User: A glutamate lies among hydrophobic side chains on the strands of this target, a DUF192 domain-containing protein from Halobacteria. How does the starting nanobody meet it?

Target: MKLQHKSKEGEKISLATDVEIANTFLKKAIGLMGKKDLPEGYALMFRFNKTKPRTIHMIGVRTALDVLWVEDGTVNAVKTLPPWTGIGREAADMVIELPPQTATAVMPGDQITVEE

Starting nanobody: DVQLVESGGGLVQPGGSLRLSCAASGRSFSDYNFGWFRQAPGKEREFVVAILSSGNTVDAVSLEGRFTISRDNAKNTVYLQINSLRPEDTAVYYCASTFDSGFGLLLEEEIFEYWGQGTLVTVSS

Modelled complex:
Amino acid sequence: MKLQHKSKEGEKISLATDVEIANTFLKKAIGLMGKKDLPEGYALMFRFNKTKPRTIHMIGVRTALDVLWVEDGTVNAVKTLPPWTGIGREAADMVIELPPQTATAVMPGDQITVEE
Amino acid sequence: DVQLVESGGGLVQPGGSLRLSCAASGRSFSDYNFGWFRQAPGKEREFVVAILSSGNTVDAVSLEGRFTISRDNAKNTVYLQINSLRPEDTAVYYCASTFDSGFGLLLEEEIFEYWGQGTLVTVSS
Repeated sequence: MKLQHKSKEGEKISLATDVEIANTFLKKAIGLMGKKDLPEGYALMFRFNKTKPRTIHMIGVRTALDVLWVEDGTVNAVKTLPPWTGIGREAADMVIELPPQTATAVMPGDQITVEE
Repeated sequence: DVQLVESGGGLVQPGGSLRLSCAASGRSFSDYNFGWFRQAPGKEREFVVAILSSGNTVDAVSLEGRFTISRDNAKNTVYLQINSLRPEDTAVYYCASTFDSGFGLLLEEEIFEYWGQGTLVTVSS
């Protein structure tokens, strides 16, 4: 499963090549990895049934993360959250967590797609 | 893989305190994050407080720090201390857990995979 970013000008960038959906039955895959560092090309995706303000806390997270708040496939916000002290809250029906500096080219209004 | 049973709910007076317990089954207790959610009559279930596998805690800003979560890994038990109780704290309180992924914690019920049956707290008016 791959995560793609498309700018308003139509440029495509791959953000991740190994996407896990956190609010599904993917618990087994995470358990097999244990508490290892996040591998390159990895993304953690949270899907929701409706758009609401979604808050993410970085307490207990040792590295910065790039975070996307997405609504109907469109990026509402992109932030790099610092370790431990980072907090972000934006409207979304999907939140995506990526290793730091993975989403540097992503801008609000850009499109996010998931491909096999 | 994890079963959760809450206890300790009941009727309390405004300004009082109450401690809820959440007994968890399973040998992987220390690898899980735990949270307390509550659902008042006629409202959606809302986040109250969480404790990470590390022992660090996160609380809902709107609750003014009146809710304190703790965990006892030796007893596989999570606690919620509720202080300065108000009538608006009347709700069913749920214990929930999810595996600690090492990513940031979202304060949404949808990310928690195991849930207890709930315990009722009533604050008299």

Reply: Every structure and binding verdict here is a prediction from a modeled interface, not a measurement. Numbering is sequential along each chain, with no antibody scheme.

The glutamate, target Glu97, hydrogen-bonds to the backbone of Gly104 in the binder's CDR3 loop. On either side, binder Phe103 and Leu106 lie against largely hydrophobic surfaces. Farther along, binder Glu108 forms a salt bridge with target Arg54, while CDR2 covers target Ile59 and Trp84.

User: What happens with the binder mutations Leu52 to Trp, Leu107 to His and Ile111 to Phe?

Reply: Leu52 in CDR2 touches target Ile59. In CDR3, Leu107 rests on target His57, and Ile111 on target Phe46 and Phe48. The variant is predicted to bind worse than the start, which remains the current lead. No reliable pose emerges. The rings may fit less well than the aliphatic chains, but their effects cannot be separated.

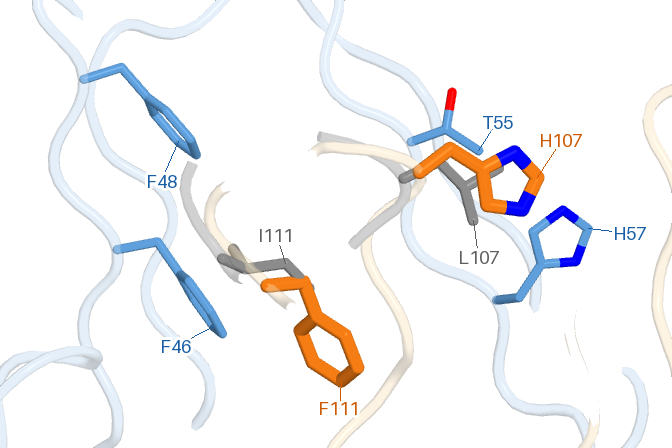
Leu107 to His and Ile111 to Phe, with old side chains gray, new ones orange, and target Phe46, Phe48 and His57 blue. Dashes in these pictures mark polar contacts in a single prediction; the discussion ignores those that don't recur across predictions.

User: And Phe103 to Met with Leu106 to Ile?

Reply: Phe103 sits against target Leu38, Tyr42, Leu44, Leu65 and Glu97, and Leu106 against target Phe46, Ile56 and Val95. This pair outperforms the start in silico and becomes the current lead. Met103 keeps the same partners and Ile106 adds target Phe48, though binder Glu108 loses its packing against target Arg54. Both replacements are hydrophobic, so improved shape matching is a plausible reason.

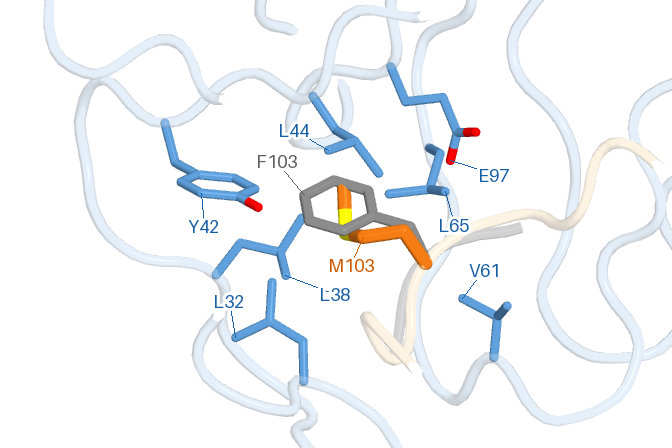
Phe103 to Met among target Leu38, Tyr42, Leu44, Leu65 and Glu97.

User: What about Ser101 to Leu?

Reply: This CDR3 serine only grazes target Ile30, Gly31 and Leu44. Predicted binding is about the same, so serine stays. Leu101 settles against target Leu44, while binder Met103 gains target Asp37 but loses Tyr42 and Glu97. The gains and losses may cancel.

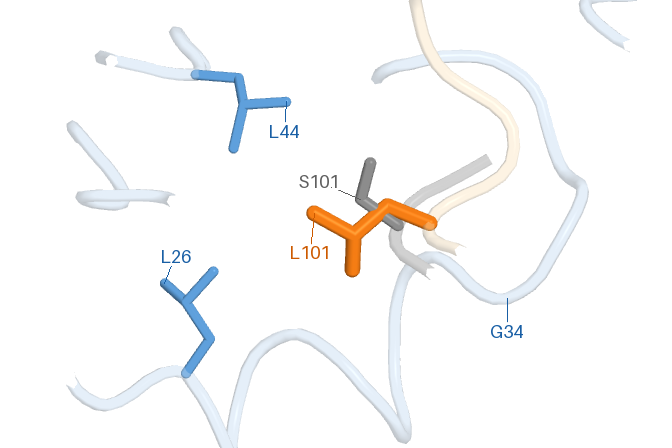
Ser101 to Leu near target Leu26, Gly34 and Leu44.

User: How does its neighbor fare, Gly102 to Lys?

Reply: Gly102 has only faint contact with target Val61. The variant is predicted to bind better, and Lys102 joins the current lead. Lysine also just brushes that valine, so the contacts do not explain the gain.

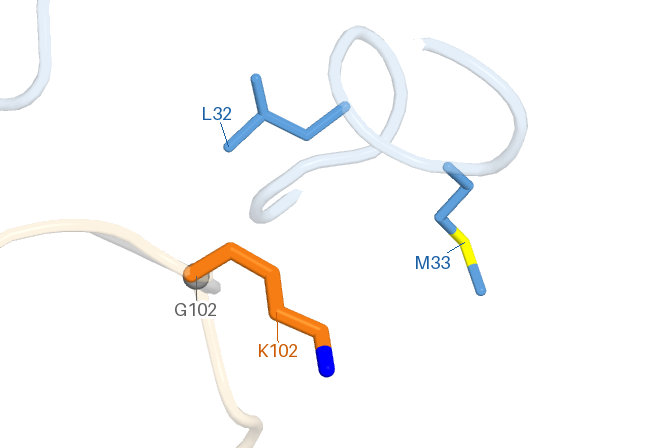
Gly102 to Lys beside target Leu32 and Met33.

User: What do Asp100 to Ile and Ile106 to Asp do together?

Reply: Asp100 in CDR3 has no consistent partner, whereas Ile106 nestles among target Phe46, Phe48, Ile56 and Val95. The variant underperforms the current lead by a wide margin in silico and is dropped. It has no dependable pose. Burying a carboxylate in that hydrophobic pocket is probably costly, although Ile100 may contribute.

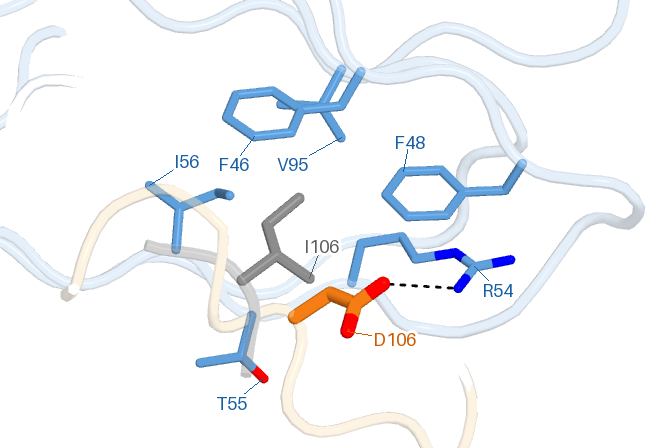
Ile106 to Asp with target Phe46, Phe48, Ile56 and Val95.

User: And Asp31 to Asn with Leu52 to Ile?

Reply: Asp31 in CDR1 skims target Met33, and Leu52 leans on target Ile59. Binding is predicted to be better, so both mutations enter the current lead. The new residues make the same contacts as the old. Removing a charge or reshaping the hydrophobic contact could help, but neither is tested alone.

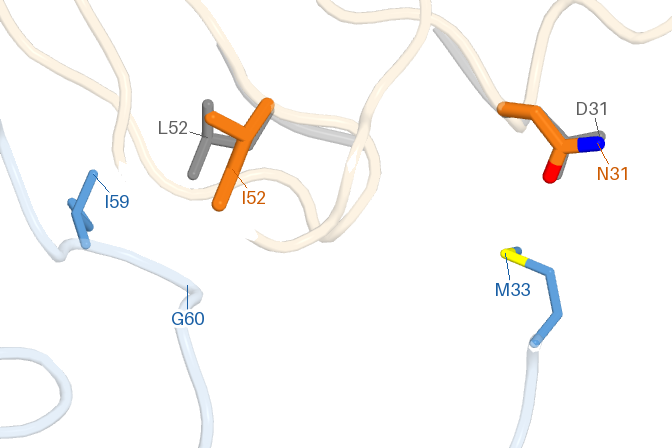
Leu52 to Ile and Asp31 to Asn with target Met33, Ile59 and Gly60.

User: What comes of Asn31 to Leu and Ile106 to His?

Reply: Asn31 lightly touches target Met33, and Ile106 occupies the pocket at target Phe46 and Phe48. This variant is predicted to bind far worse and is set aside. Leu31 has no lasting contact. His106 hydrogen-bonds to target Glu97 and keeps target Phe46, Ile56 and Val95, but loses Phe48. The new bond probably cannot repay placing a polar ring in hydrophobic surroundings, though Leu31 may share the blame.

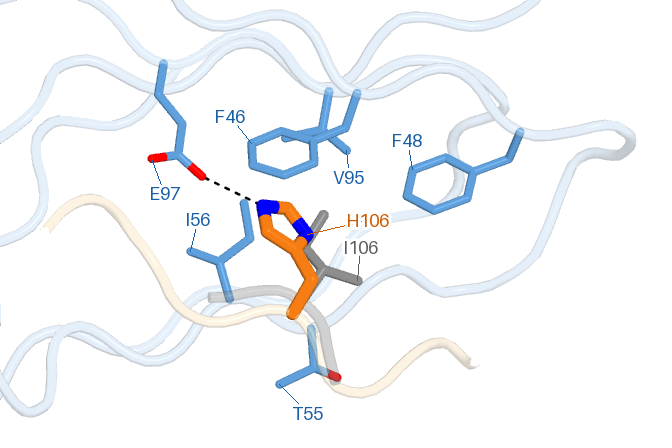
Ile106 to His with target Phe46, Phe48, Ile56, Val95 and Glu97.

User: How does Ser101 to Leu behave in the current lead?

Reply: Ser101 now brushes target Leu26, Ala29 and Leu44. The two designs come out about level in silico, and serine again stays. Leu101 rests on target Leu44 and binder Phe99 picks up target Met33, so added contacts need not improve predicted binding.

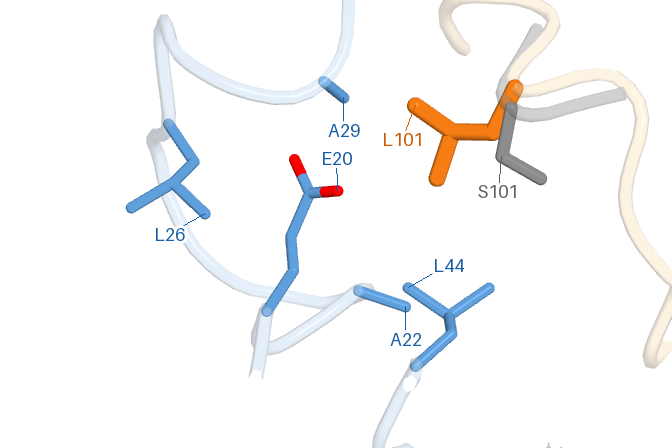
Ser101 to Leu near target Leu26, Ala29 and Leu44.

User: What about Glu108 to Asp, Glu110 to Ile and Glu113 to Tyr?

Reply: All lie in CDR3. Glu108 forms salt bridges with target Lys52 and Arg54. Glu110 and Glu113 make backbone hydrogen bonds to target Asn23, and lie against target Phe48 and Asn23 respectively. Predicted binding is far worse, and the glutamates stay. No pose is trustworthy. The shorter aspartate may struggle to reach the basic residues, while the other mutations remove negative charge.

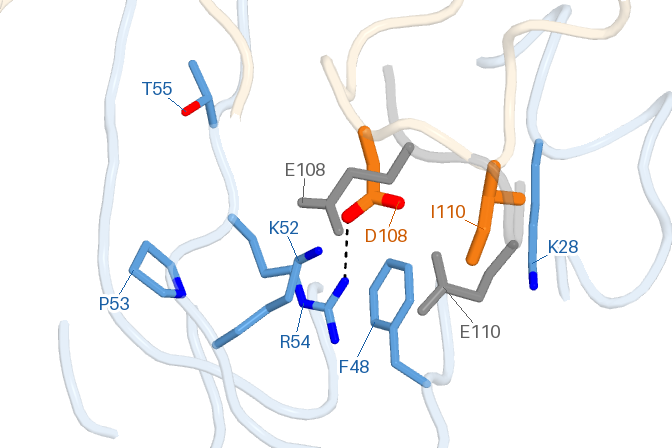
Glu108 to Asp and Glu110 to Ile with target Phe48, Lys52 and Arg54.

User: And Asn31 to Tyr, Glu108 to Thr and Glu110 to Asp?

Reply: Asn31 grazes target Met33, Glu108 pairs with target Lys52 and Arg54, and Glu110 meets target Asn23 and Phe48. In silico the variant greatly underperforms the current lead, which stands. Its placement is uncertain. Threonine cannot form salt bridges, a likely cost, but the other mutations cloud the cause.

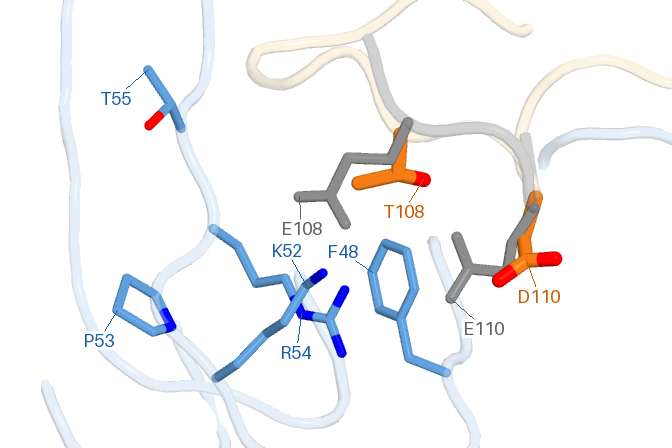
Glu108 to Thr and Glu110 to Asp, laid onto the earlier design's pose, near target Phe48, Lys52 and Arg54.

User: What follows from Asn56 to Asp, Thr57 to Gly and Glu108 to Ser?

Reply: In CDR2, Asn56 contacts target Ile59 and Trp84, and Thr57 skims that isoleucine. Glu108 holds target Lys52 and Arg54. The variant is predicted to bind much worse and is discarded. The nanobody adopts a different pose, with Asp56 forming a salt bridge to target Arg62 and still touching Trp84. Gly57 has no steady partner, and Ser108 scarcely reaches target Phe48 and Arg54. Losing the glutamate's salt bridges may again matter, as may the altered CDR2.

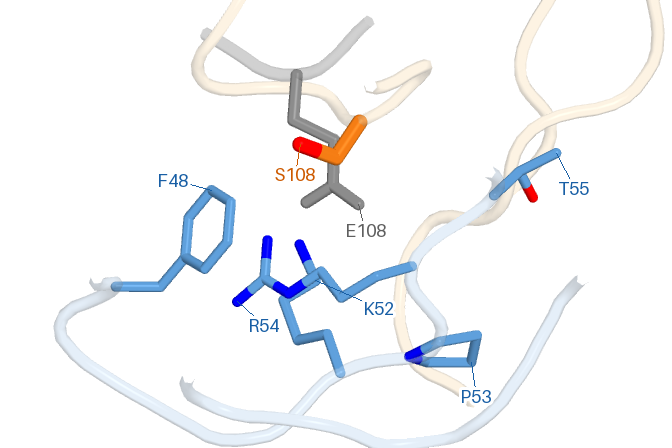
Glu108 to Ser beside target Phe48, Lys52 and Arg54.

User: What does Thr98 to Tyr do?

Reply: Thr98, near the base of CDR3, makes no sustained target contact. Tyrosine underperforms in silico and is not kept. It finds no partner either, but binder Val58 loses target Ile59, while binder Leu105 and Glu108 gain packing against target His57 and Phe48 respectively. The larger ring may act indirectly by shifting the loops.

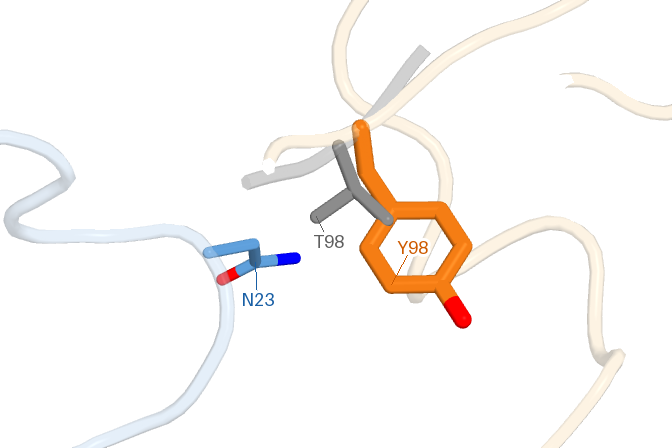
Thr98 to Tyr with target Asn23.

User: And the reversion Ile106 to Leu?

Reply: Ile106 touches target Phe46, Phe48, Ile56 and Val95. With leucine, the nanobody is predicted to bind worse, so isoleucine stays. Leu106 has the same partners, and binder Glu108 even gains target Phe48. This single mutation isolates a preference for isoleucine, perhaps because branching nearer the backbone fits the pocket more closely.

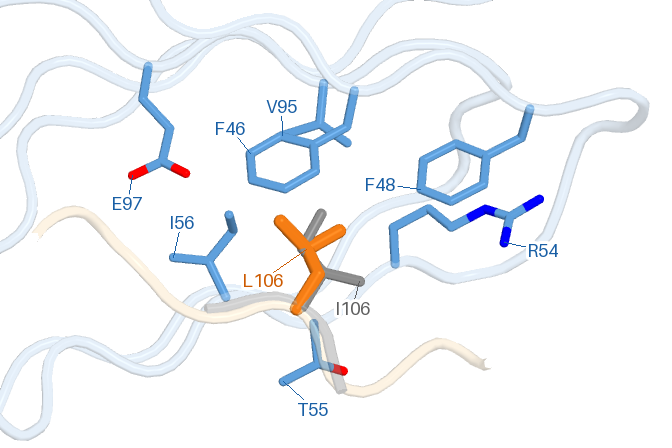
Ile106 to Leu among target Phe46, Phe48, Ile56 and Val95.

User: How about Leu105 to Val with Ile106 to Val?

Reply: Leu105 shares a backbone-to-backbone hydrogen bond with target His57, next to Ile106 in its hydrophobic pocket. The pair underperforms in silico, leaving the current lead unchanged. Val105 keeps the bond and also presses against that histidine. Val106 retains target Phe46 and Phe48 but loses Ile56 and Val95, suggesting that valine is too short to span the pocket, though Val105 could also matter.

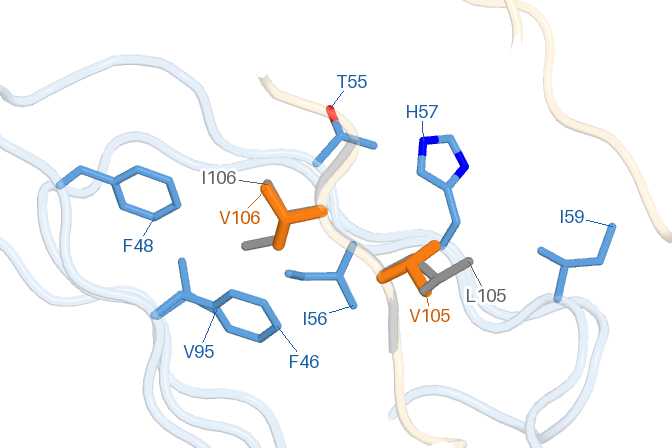
Leu105 to Val and Ile106 to Val with target Phe46, Phe48, Ile56, His57 and Val95.

User: And Ile52 to Asp with Leu105 to Val?

Reply: Ile52 covers target Ile59, and Leu105 bonds to the backbone of target His57. The prediction is for far worse binding, so neither is carried forward. No clear pose results. Since the previous variant holds a pose with Val105, suspicion falls on placing a charged aspartate against the target's isoleucine.

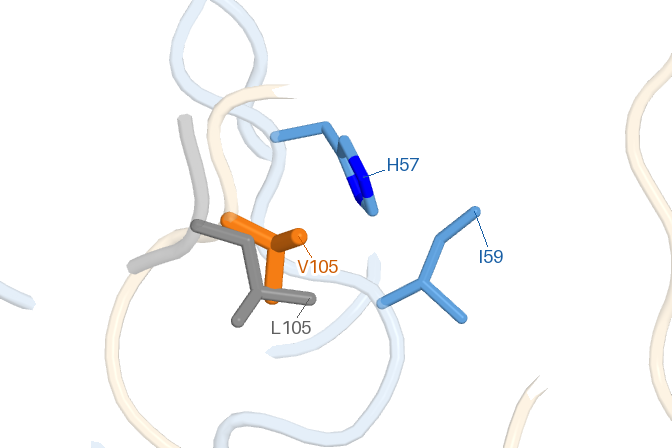
Leu105 to Val beside target His57 and Ile59.

User: What happens with Gly104 to Ala?

Reply: Gly104 makes the backbone hydrogen bond to target Glu97. Alanine is predicted to bind far worse, and glycine stays. The bond disappears, and Ala104 only brushes target Ile56, His57, Met58, Val61, Leu65 and Glu97. Among other shifts, binder Met103 loses target Tyr42, and binder Leu107 trades target His57 for a backbone bond with Thr55. There may be no room for a methyl group, or the loop may need a backbone shape that favors glycine.

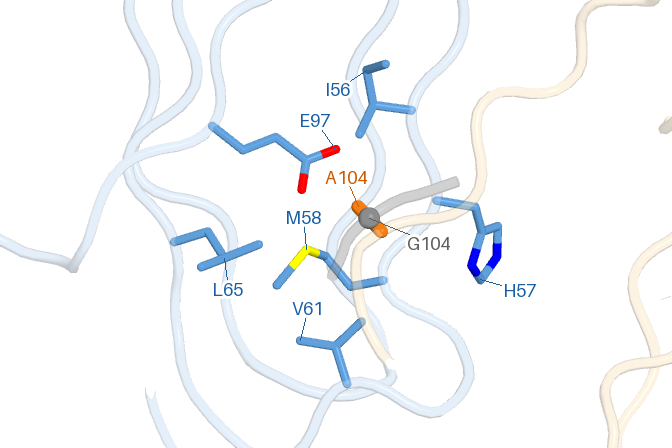
Gly104 to Ala among target Ile56, His57, Met58, Val61, Leu65 and Glu97.

User: What about Ile52 to Phe, Ser101 to Leu and Glu109 to Pro?

Reply: Ile52 rests on target Ile59, Ser101 grazes target Leu26, Ala29 and Leu44, and Glu109 in CDR3 has no regular partner. This variant outperforms the current lead in silico and replaces it. Phe52 keeps target Ile59, Leu101 meets target Leu44, and Pro109 remains without a partner.

Elsewhere, the binder's framework Glu44 gains a salt bridge with target Lys50, and binder Ser54 and Glu108 reach target Trp84 and Phe48 respectively. Binder Val58 loses target Ile59, and binder Met103 loses target Glu97. Leu101 alone makes little difference, so the broader Phe52, a loop stiffened by Pro109, or the combination may be responsible.

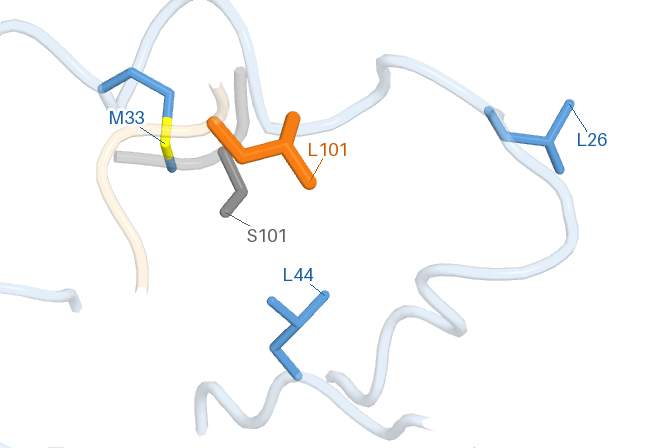
Ser101 to Leu with target Leu26, Met33 and Leu44.

User: Which design is best overall?

Reply: That variant, which is predicted to bind far better than the start. It carries Asp31 to Asn, Leu52 to Phe, Ser101 to Leu, Gly102 to Lys, Phe103 to Met, Leu106 to Ile and Glu109 to Pro.

Final nanobody: DVQLVESGGGLVQPGGSLRLSCAASGRSFSNYNFGWFRQAPGKEREFVVAIFSSGNTVDAVSLEGRFTISRDNAKNTVYLQINSLRPEDTAVYYCASTFDLKMGLILEPEIFEYWGQGTLVTVSS

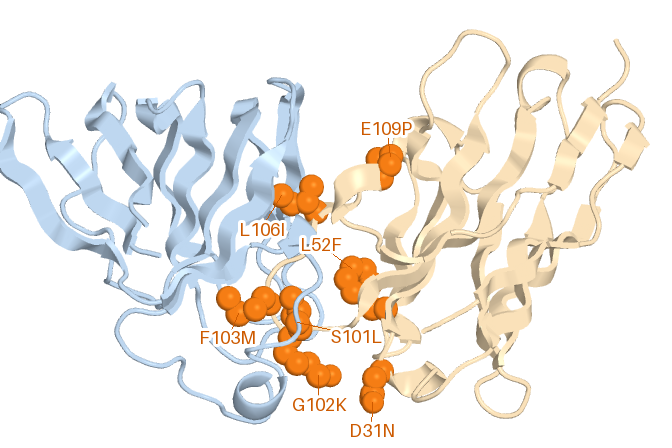
The whole final complex, with the target pale blue, the binder pale orange, and side chains that differ from the start as orange spheres.

User: So what does this target want from a binder?

Reply: The predictions favor an interface carried by CDR3, with binder Gly104 and Leu105 making backbone hydrogen bonds to target Glu97 and His57. Hydrophobic side chains flank them: Met103 against target Leu38, Tyr42, Leu44 and Leu65, and Ile106 spanning target Phe46, Phe48, Ile56 and Val95. Single mutations support binder Gly104, Ile106 and Lys102, which lies against target Met33 in the final complex.

Less directly, combined mutations favor isoleucine or phenylalanine at binder position 52 over target Ile59, and glutamate at 108 to reach target Lys52 and Arg54. In the binder, the predictions argue against a side chain at 104, a shorter or polar residue at 106, aspartate at 52, tyrosine at 98, and replacing the glutamates at 108, 110 and 113 together.